# Fitting an antibody to PriB

The starting design is an antibody Fv with no reliably predicted position on its target, the replication restart protein PriB of Escherichia coli. All structures and outcomes here come from computation rather than experiment.

Target sequence: TNRLVLSGTVCRAPLRKVSPSGIPHCQFVLEHRSVQEEAGFHRQAWCQMPVIVSGHENQAITHSITVGSRITVQGFISCHKAKNGLSKMVLHAEQIELIDSGD

Starting design: VH: QVQLQQSGPRLVRPSQTLSLTCAISGDSDSKKVKIYSWIRQSPSRGLEWLGRTLSTKSGNDDYAVSVKSRITVNPDTSRNQFTLQLNSVTPEDTALYYCAREKVRGNEIIPAFRYWGQGTLVTVSS VL: QSALTQPASVSGSPGQSITISCTGTSSNVGGNSPVSWYQQHPDKAPKVLLYEIRHRPSGVSSRFSGSKSGNTASLTISGLQAEDQADYHCSSRTSSFVDVFGGGTKLTVL

Folding the sequences together gives this model.
Amino acid sequence: TNRLVLSGTVCRAPLRKVSPSGIPHCQFVLEHRSVQEEAGFHRQAWCQMPVIVSGHENQAITHSITVGSRITVQGFISCHKAKNGLSKMVLHAEQIELIDSGD
Amino acid sequence: QVQLQQSGPRLVRPSQTLSLTCAISGDSDSKKVKIYSWIRQSPSRGLEWLGRTLSTKSGNDDYAVSVKSRITVNPDTSRNQFTLQLNSVTPEDTALYYCAREKVRGNEIIPAFRYWGQGTLVTVSS
Amino acid sequence: QSALTQPASVSGSPGQSITISCTGTSSNVGGNSPVSWYQQHPDKAPKVLLYEIRHRPSGVSSRFSGSKSGNTASLTISGLQAEDQADYHCSSRTSSFVDVFGGGTKLTVL
Repeated sequence: TNRLVLSGTVCRAPLRKVSPSGIPHCQFVLEHRSVQEEAGFHRQAWCQMPVIVSGHENQAITHSITVGSRITVQGFISCHKAKNGLSKMVLHAEQIELIDSGD
Repeated sequence: QVQLQQSGPRLVRPSQTLSLTCAISGDSDSKKVKIYSWIRQSPSRGLEWLGRTLSTKSGNDDYAVSVKSRITVNPDTSRNQFTLQLNSVTPEDTALYYCAREKVRGNEIIPAFRYWGQGTLVTVSS
Repeated sequence: QSALTQPASVSGSPGQSITISCTGTSSNVGGNSPVSWYQQHPDKAPKVLLYEIRHRPSGVSSRFSGSKSGNTASLTISGLQAEDQADYHCSSRTSSFVDVFGGGTKLTVL
């Protein structure tokens, strides 16, 4: 099973591209911060997860996403080779839900 | 409503330890882990964040580089308080000191200081 | 000096809009780091106006809005009112979990 659910704040503006085959893509970065319980202790957990939204069906929700948007992303993770040969982990979004900033 | 009430001395001699206490009241969600900070304010440096701890002892506290060799922030869960200790003070540590609590949503940290104490003006002089 | 740069003062007349800038570096505002804004009236503790760039806690007027572009975050106050006269501070948290503040901006309502 490869399923990740991550909530956070969009911290880098969405970048849109269309692949040579005509597939639209939207890329952004999701920042997550939380307190987690691990081995009987509490710790701060943090990550900045690159997210990609691919395909015509998934683009509509991305037009509501800007820097500062709070969202939950569900999908799968995969490593991508960048131009410099280094691998980076990317969350491939299958579902995105906008969240209100409640107190 | 959550309220933060500070206590501690207003005058400290150079080379001594500055100790301040922040008491938390009005928090109906006392079972959740909270995140506490100390922030100070002076005319020359403005607002300056000093350090952070969890409401439970965690061992992963964060401190500002400028004070990390001299500072400790400790929770006291049994008394619903947290403390600041700043060792070896100099007149440059004269400031208005605030305790603060970060905004949390569920278990998610929202990096903002939602609740602030009333402030304690601490003068370091002979 | 301050890790984040703000103008020392800004002024405006009632009903106008004003913008206060907060400029940092790629390690804080310019990166993927969050930005918060605080209002401080004389002899009072700061009060959070915005968190995570543009979100308002309950009880904060919709006249306050925020944005970020490049290394600069902005607080905009529309429909300026006399009670908006205060000091305004920005802050950001770096990836090393260090909070940094701007030097503050004194807003005068004419």

Residues are numbered sequentially along each chain, not by an antibody scheme. Each candidate is built on the current lead, initially the starting design.

## Around CDR-H2, CDR-L2 and CDR-L3

Problem: Suppose heavy-chain R52L and light-chain P57R are present, replacing residues whose contacts cannot yet be assigned. Would this be a poorer binder?

Solution: No, it is predicted to be about as good as before. Its placement remains uncertain, and the starting design stays.

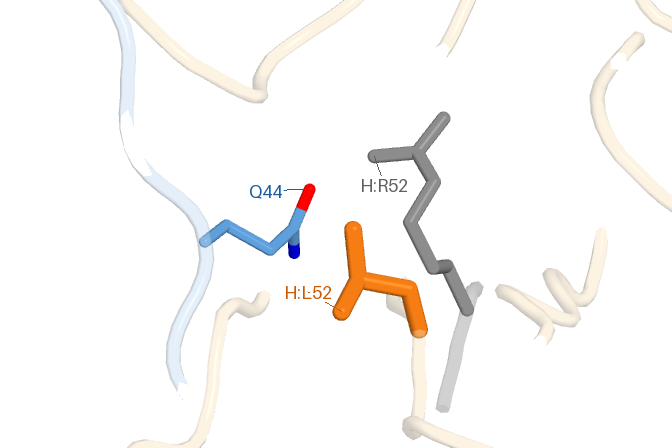
Heavy-chain R52L near target Gln44, with the old side chain gray, the new one orange and the target blue. Here and below, any dashes link polar atoms that lie close in one sampled model; the text goes by what most predictions agree on, which may be fewer bonds.

Problem: Heavy-chain Ser58 also has no assignable partner. What would happen to binding with S58Q?

Solution: Probably little change at all. The model still offers no dependable contacts, and the mutation is set aside.

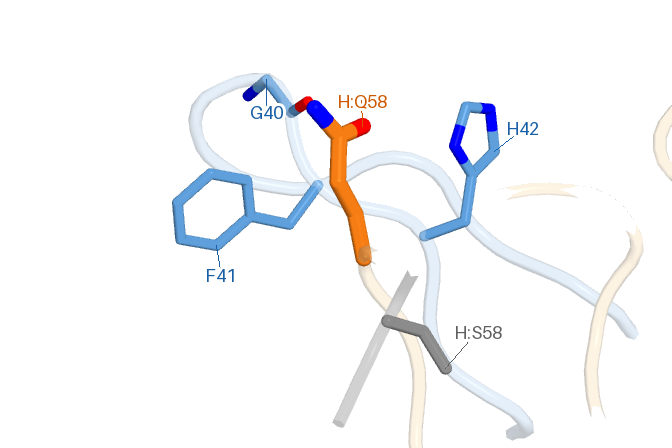
Heavy-chain S58Q with target Gly40, Phe41 and His42.

Problem: Light-chain Ser95, in CDR-L3, is likewise unplaced. Does binding survive S95Y intact?

Solution: Yes, and it is predicted to improve, making this the current lead. The complex now has a defined arrangement, with Tyr95 against target Trp46. Aromatic packing may help it settle, although that does not make the ring essential.

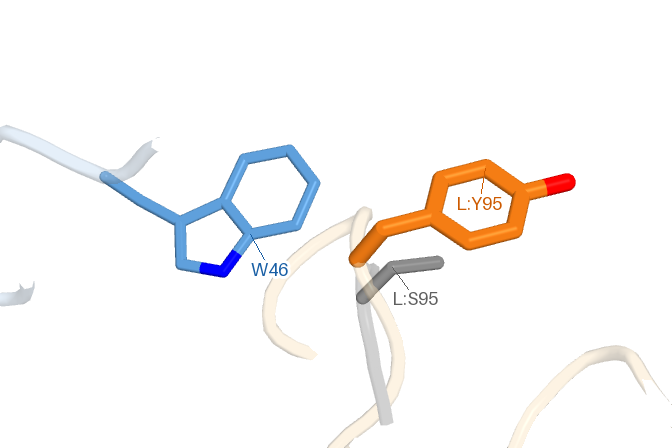
Light-chain S95Y with target Trp46.

Problem: Heavy-chain Arg52 grazes target Gln44, while the backbone of light-chain Gly31 hydrogen-bonds to target Gln48. Do heavy-chain R52N and light-chain G31S strengthen the hold?

Solution: No, predicted binding stays roughly where it was, and neither is kept. Asn52 only brushes target Arg33 and Gln44, and Ser31 has no stable partner. New heavy-chain packing on target Val35 may offset the losses.

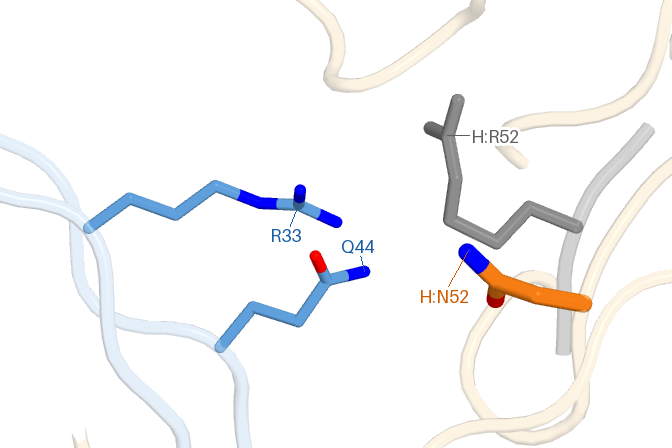
Heavy-chain R52N with target Arg33 and Gln44.

Problem: Light-chain Pro57 skims target Asp103, and light-chain Tyr95 rests on target Trp46. How does a candidate with P57A and Y95S stack up against the current lead?

Solution: Roughly level in predicted binding, so the lead stands. Ala57 still skims Asp103 and Ser95 still meets Trp46, suggesting that this contact can do without a ring.

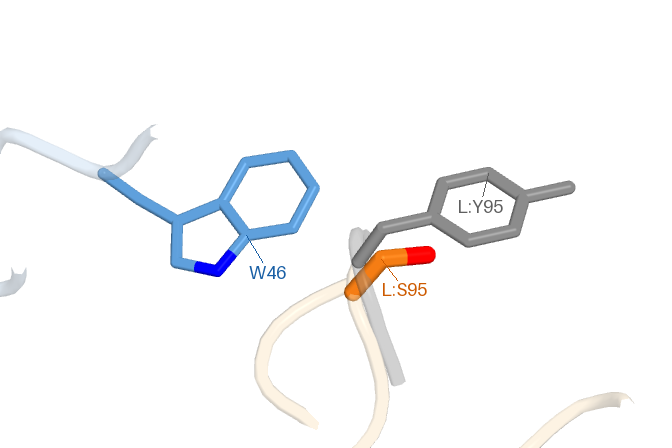
Light-chain Y95S with target Trp46.

## Along CDR-L1

Problem: Light-chain Gly31 offers target Gln48 a backbone hydrogen bond. Would G31D make a poorer binder?

Solution: No, a far better one by prediction, and it takes the lead. Asp31 keeps that bond, packs against target Arg12 and forms a salt bridge with it. Charge pairing probably explains the gain, since the candidate with neutral serine here shows none.

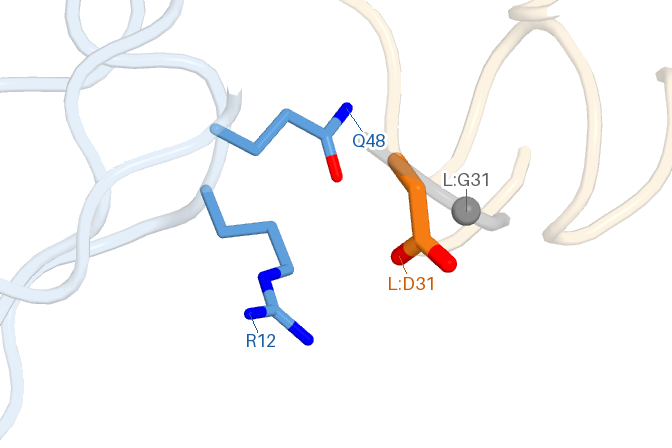
Light-chain G31D with target Arg12 and Gln48.

Problem: Light-chain Pro34 lies against target Arg33. Suppose P34Y is introduced: what happens to binding?

Solution: Little change is expected, and proline stays. Tyrosine leans on the same arginine while nearby contacts come and go, so its extra bulk apparently buys nothing.

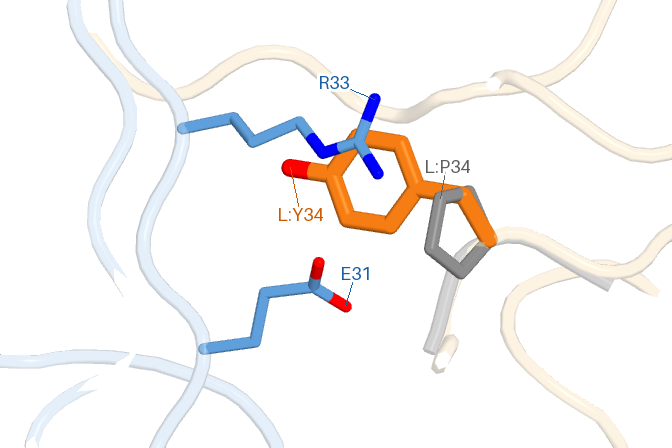
Light-chain P34Y with target Glu31 and Arg33.

Problem: Light-chain Asn32 hydrogen-bonds to target Gln48. Does binding survive N32S intact?

Solution: Yes, modelled binding improves, and the mutation is carried forward. Ser32 gives up that bond and just reaches target Glu31, while light-chain Arg54 gains a hydrogen bond to target Thr66. A smaller residue may let the loops seat better, but the contacts offer no clear explanation.

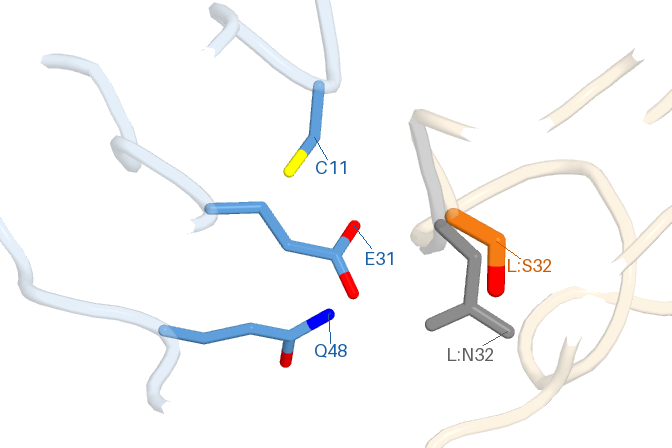
Light-chain N32S with target Cys11, Glu31 and Gln48.

## Across the heavy-chain and light-chain loops

Problem: Heavy-chain Thr56 hydrogen-bonds to target His42. Light-chain Arg54 hydrogen-bonds to target Thr66, Ser69 and the Val67 backbone, and rests on Gly68. Light-chain Tyr95 meets target Trp46. Do T56V, R54I and Y95S together strengthen the hold?

Solution: Yes, slightly, according to the prediction, and all three enter the lead. Val56 packs against His42, Ile54 against Gly68 and Ser95 against Trp46. Nonpolar contact may compensate for the lost hydrogen bonds, but no single mutation can take the credit.

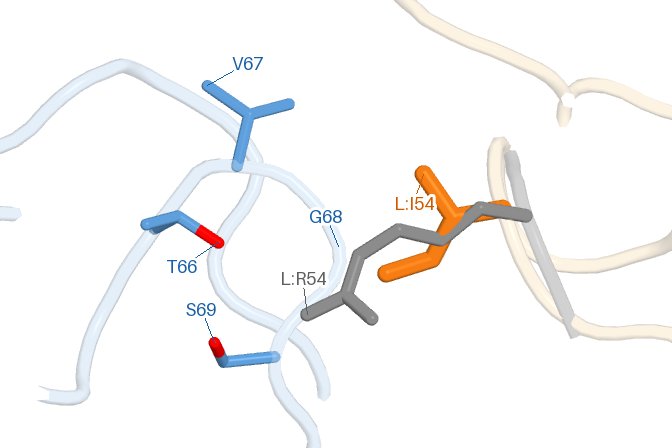
Light-chain R54I with target Thr66, Val67, Gly68 and Ser69.

Problem: In CDR-H3, heavy-chain Ile109 pairs its backbone with that of target Arg33 and nestles against target Arg33, Ser34, Val35 and Gln44. Heavy-chain Arg114 forms a salt bridge with target Asp103, and light-chain Glu52 touches and hydrogen-bonds to target Thr9. How does a candidate with I109D, R114K and E52N compare with the current lead?

Solution: Far behind in predicted binding, and it is dropped. The model can no longer place the antibody reliably. Burying a charge where isoleucine packed is a plausible cause, although the other mutations may contribute.

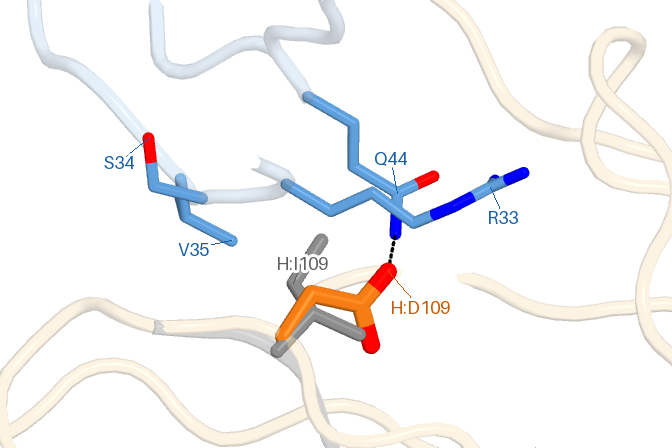
Heavy-chain I109D with target Arg33, Ser34, Val35 and Gln44.

Problem: Only glancing contacts join heavy-chain Gly59 to target Phe41 and His42, light-chain Ser32 to target Glu31, and light-chain Pro57 to target Asp103. Would G59R, S32L and P57A together make a poorer binder?

Solution: Yes, a poorer one is predicted, so the lead holds. Arg59 forms a salt bridge with target Glu38, lies against Phe41 and pairs backbones with His42, but also approaches the target's positive Arg43. Leu32 merely brushes target Cys11, as Ala57 does Asp103. Charge repulsion or leucine's bulk could be responsible; this candidate cannot separate them.

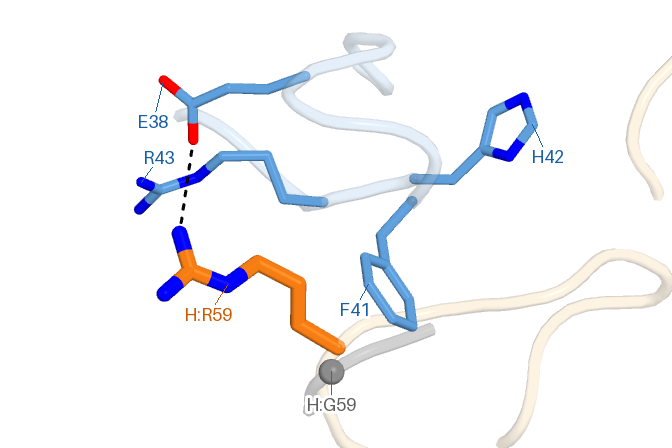
Heavy-chain G59R with target Glu38, Phe41, His42 and Arg43.

Problem: Heavy-chain Ile35, in CDR-H1, scarcely reaches target Val35. What would I35F do to binding?

Solution: It is expected to weaken, so isoleucine stays. The ring packs against target Val35 and Gln44, but amid other shifts, heavy-chain Val33 and Pro111 lose their packing on target His42 and Arg33, respectively. The larger side chain may displace its neighbours.

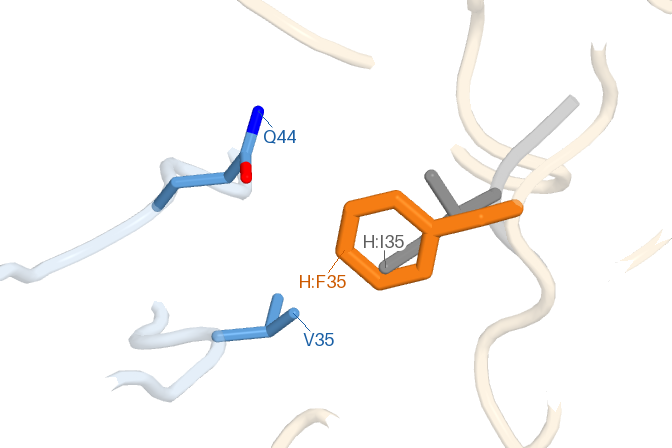
Heavy-chain I35F with target Val35 and Gln44.

Problem: Light-chain Glu52, in CDR-L2, touches and hydrogen-bonds to target Thr9. Does binding survive E52T intact?

Solution: Yes, it is predicted to be about the same, and the lead is unchanged. Thr52 keeps the packing without the hydrogen bond, which seems either dispensable or offset by new heavy-chain contacts.

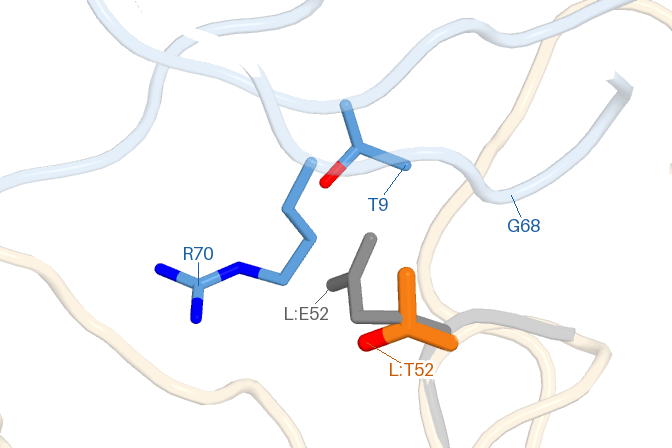
Light-chain E52T with target Thr9, Gly68 and Arg70.

Problem: Heavy-chain Arg114 pairs with target Asp103, while light-chain Pro34 now only grazes target Glu31 and Arg33. Do R114F and P34G strengthen the hold?

Solution: Yes, computed binding strengthens, and both are kept. Phe114 has no lasting target contact, and Gly34 grazes the same residues as proline. Target Asp103 instead gains a salt bridge with heavy-chain Arg105 and a backbone hydrogen bond with light-chain Ser58. The benefit may be indirect and cannot be assigned to either mutation alone.

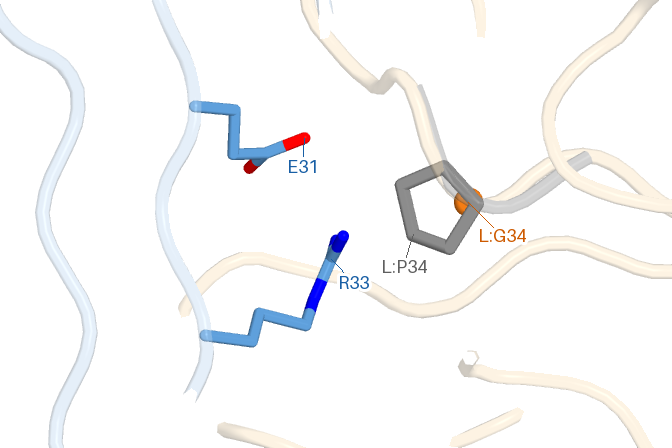
Light-chain P34G with target Glu31 and Arg33.

## The whole interface

This last candidate is the best overall, with predicted binding far better than the start's. It carries heavy-chain T56V and R114F and light-chain G31D, N32S, P34G and R54I.

Final design: VH: QVQLQQSGPRLVRPSQTLSLTCAISGDSDSKKVKIYSWIRQSPSRGLEWLGRTLSVKSGNDDYAVSVKSRITVNPDTSRNQFTLQLNSVTPEDTALYYCAREKVRGNEIIPAFFYWGQGTLVTVSS VL: QSALTQPASVSGSPGQSITISCTGTSSNVGDSSGVSWYQQHPDKAPKVLLYEIIHRPSGVSSRFSGSKSGNTASLTISGLQAEDQADYHCSSRTSSFVDVFGGGTKLTVL

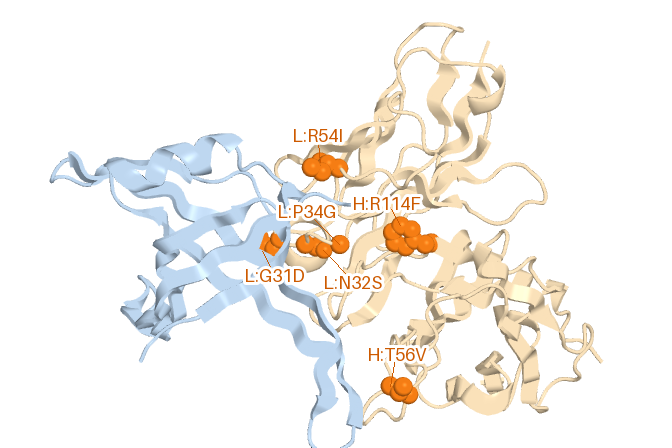
The final complex, with PriB pale blue, the antibody pale orange and side chains that differ from the start as orange spheres.

What does PriB want from a binder? The predictions favor complementary charges, most clearly an acidic residue at light-chain position 31 facing target Arg12. In the final model, heavy-chain Lys103 and Arg105 also pair with target Asp103, and heavy-chain Glu108 with target Arg70.

They also favor designs with nonpolar packing: heavy-chain Ile109 along target Arg33 to Val35, heavy-chain Leu54 and Val56 on target His42, and light-chain Phe97 on target Trp46, though none is tested alone. Serine suits light-chain position 32, while light-chain position 95 accepts serine or tyrosine.

The predictions argue against phenylalanine at heavy-chain position 35. Less certainly, because the mutations come in groups, they disfavor aspartate at heavy-chain 109, arginine at heavy-chain 59 and leucine at light-chain 32.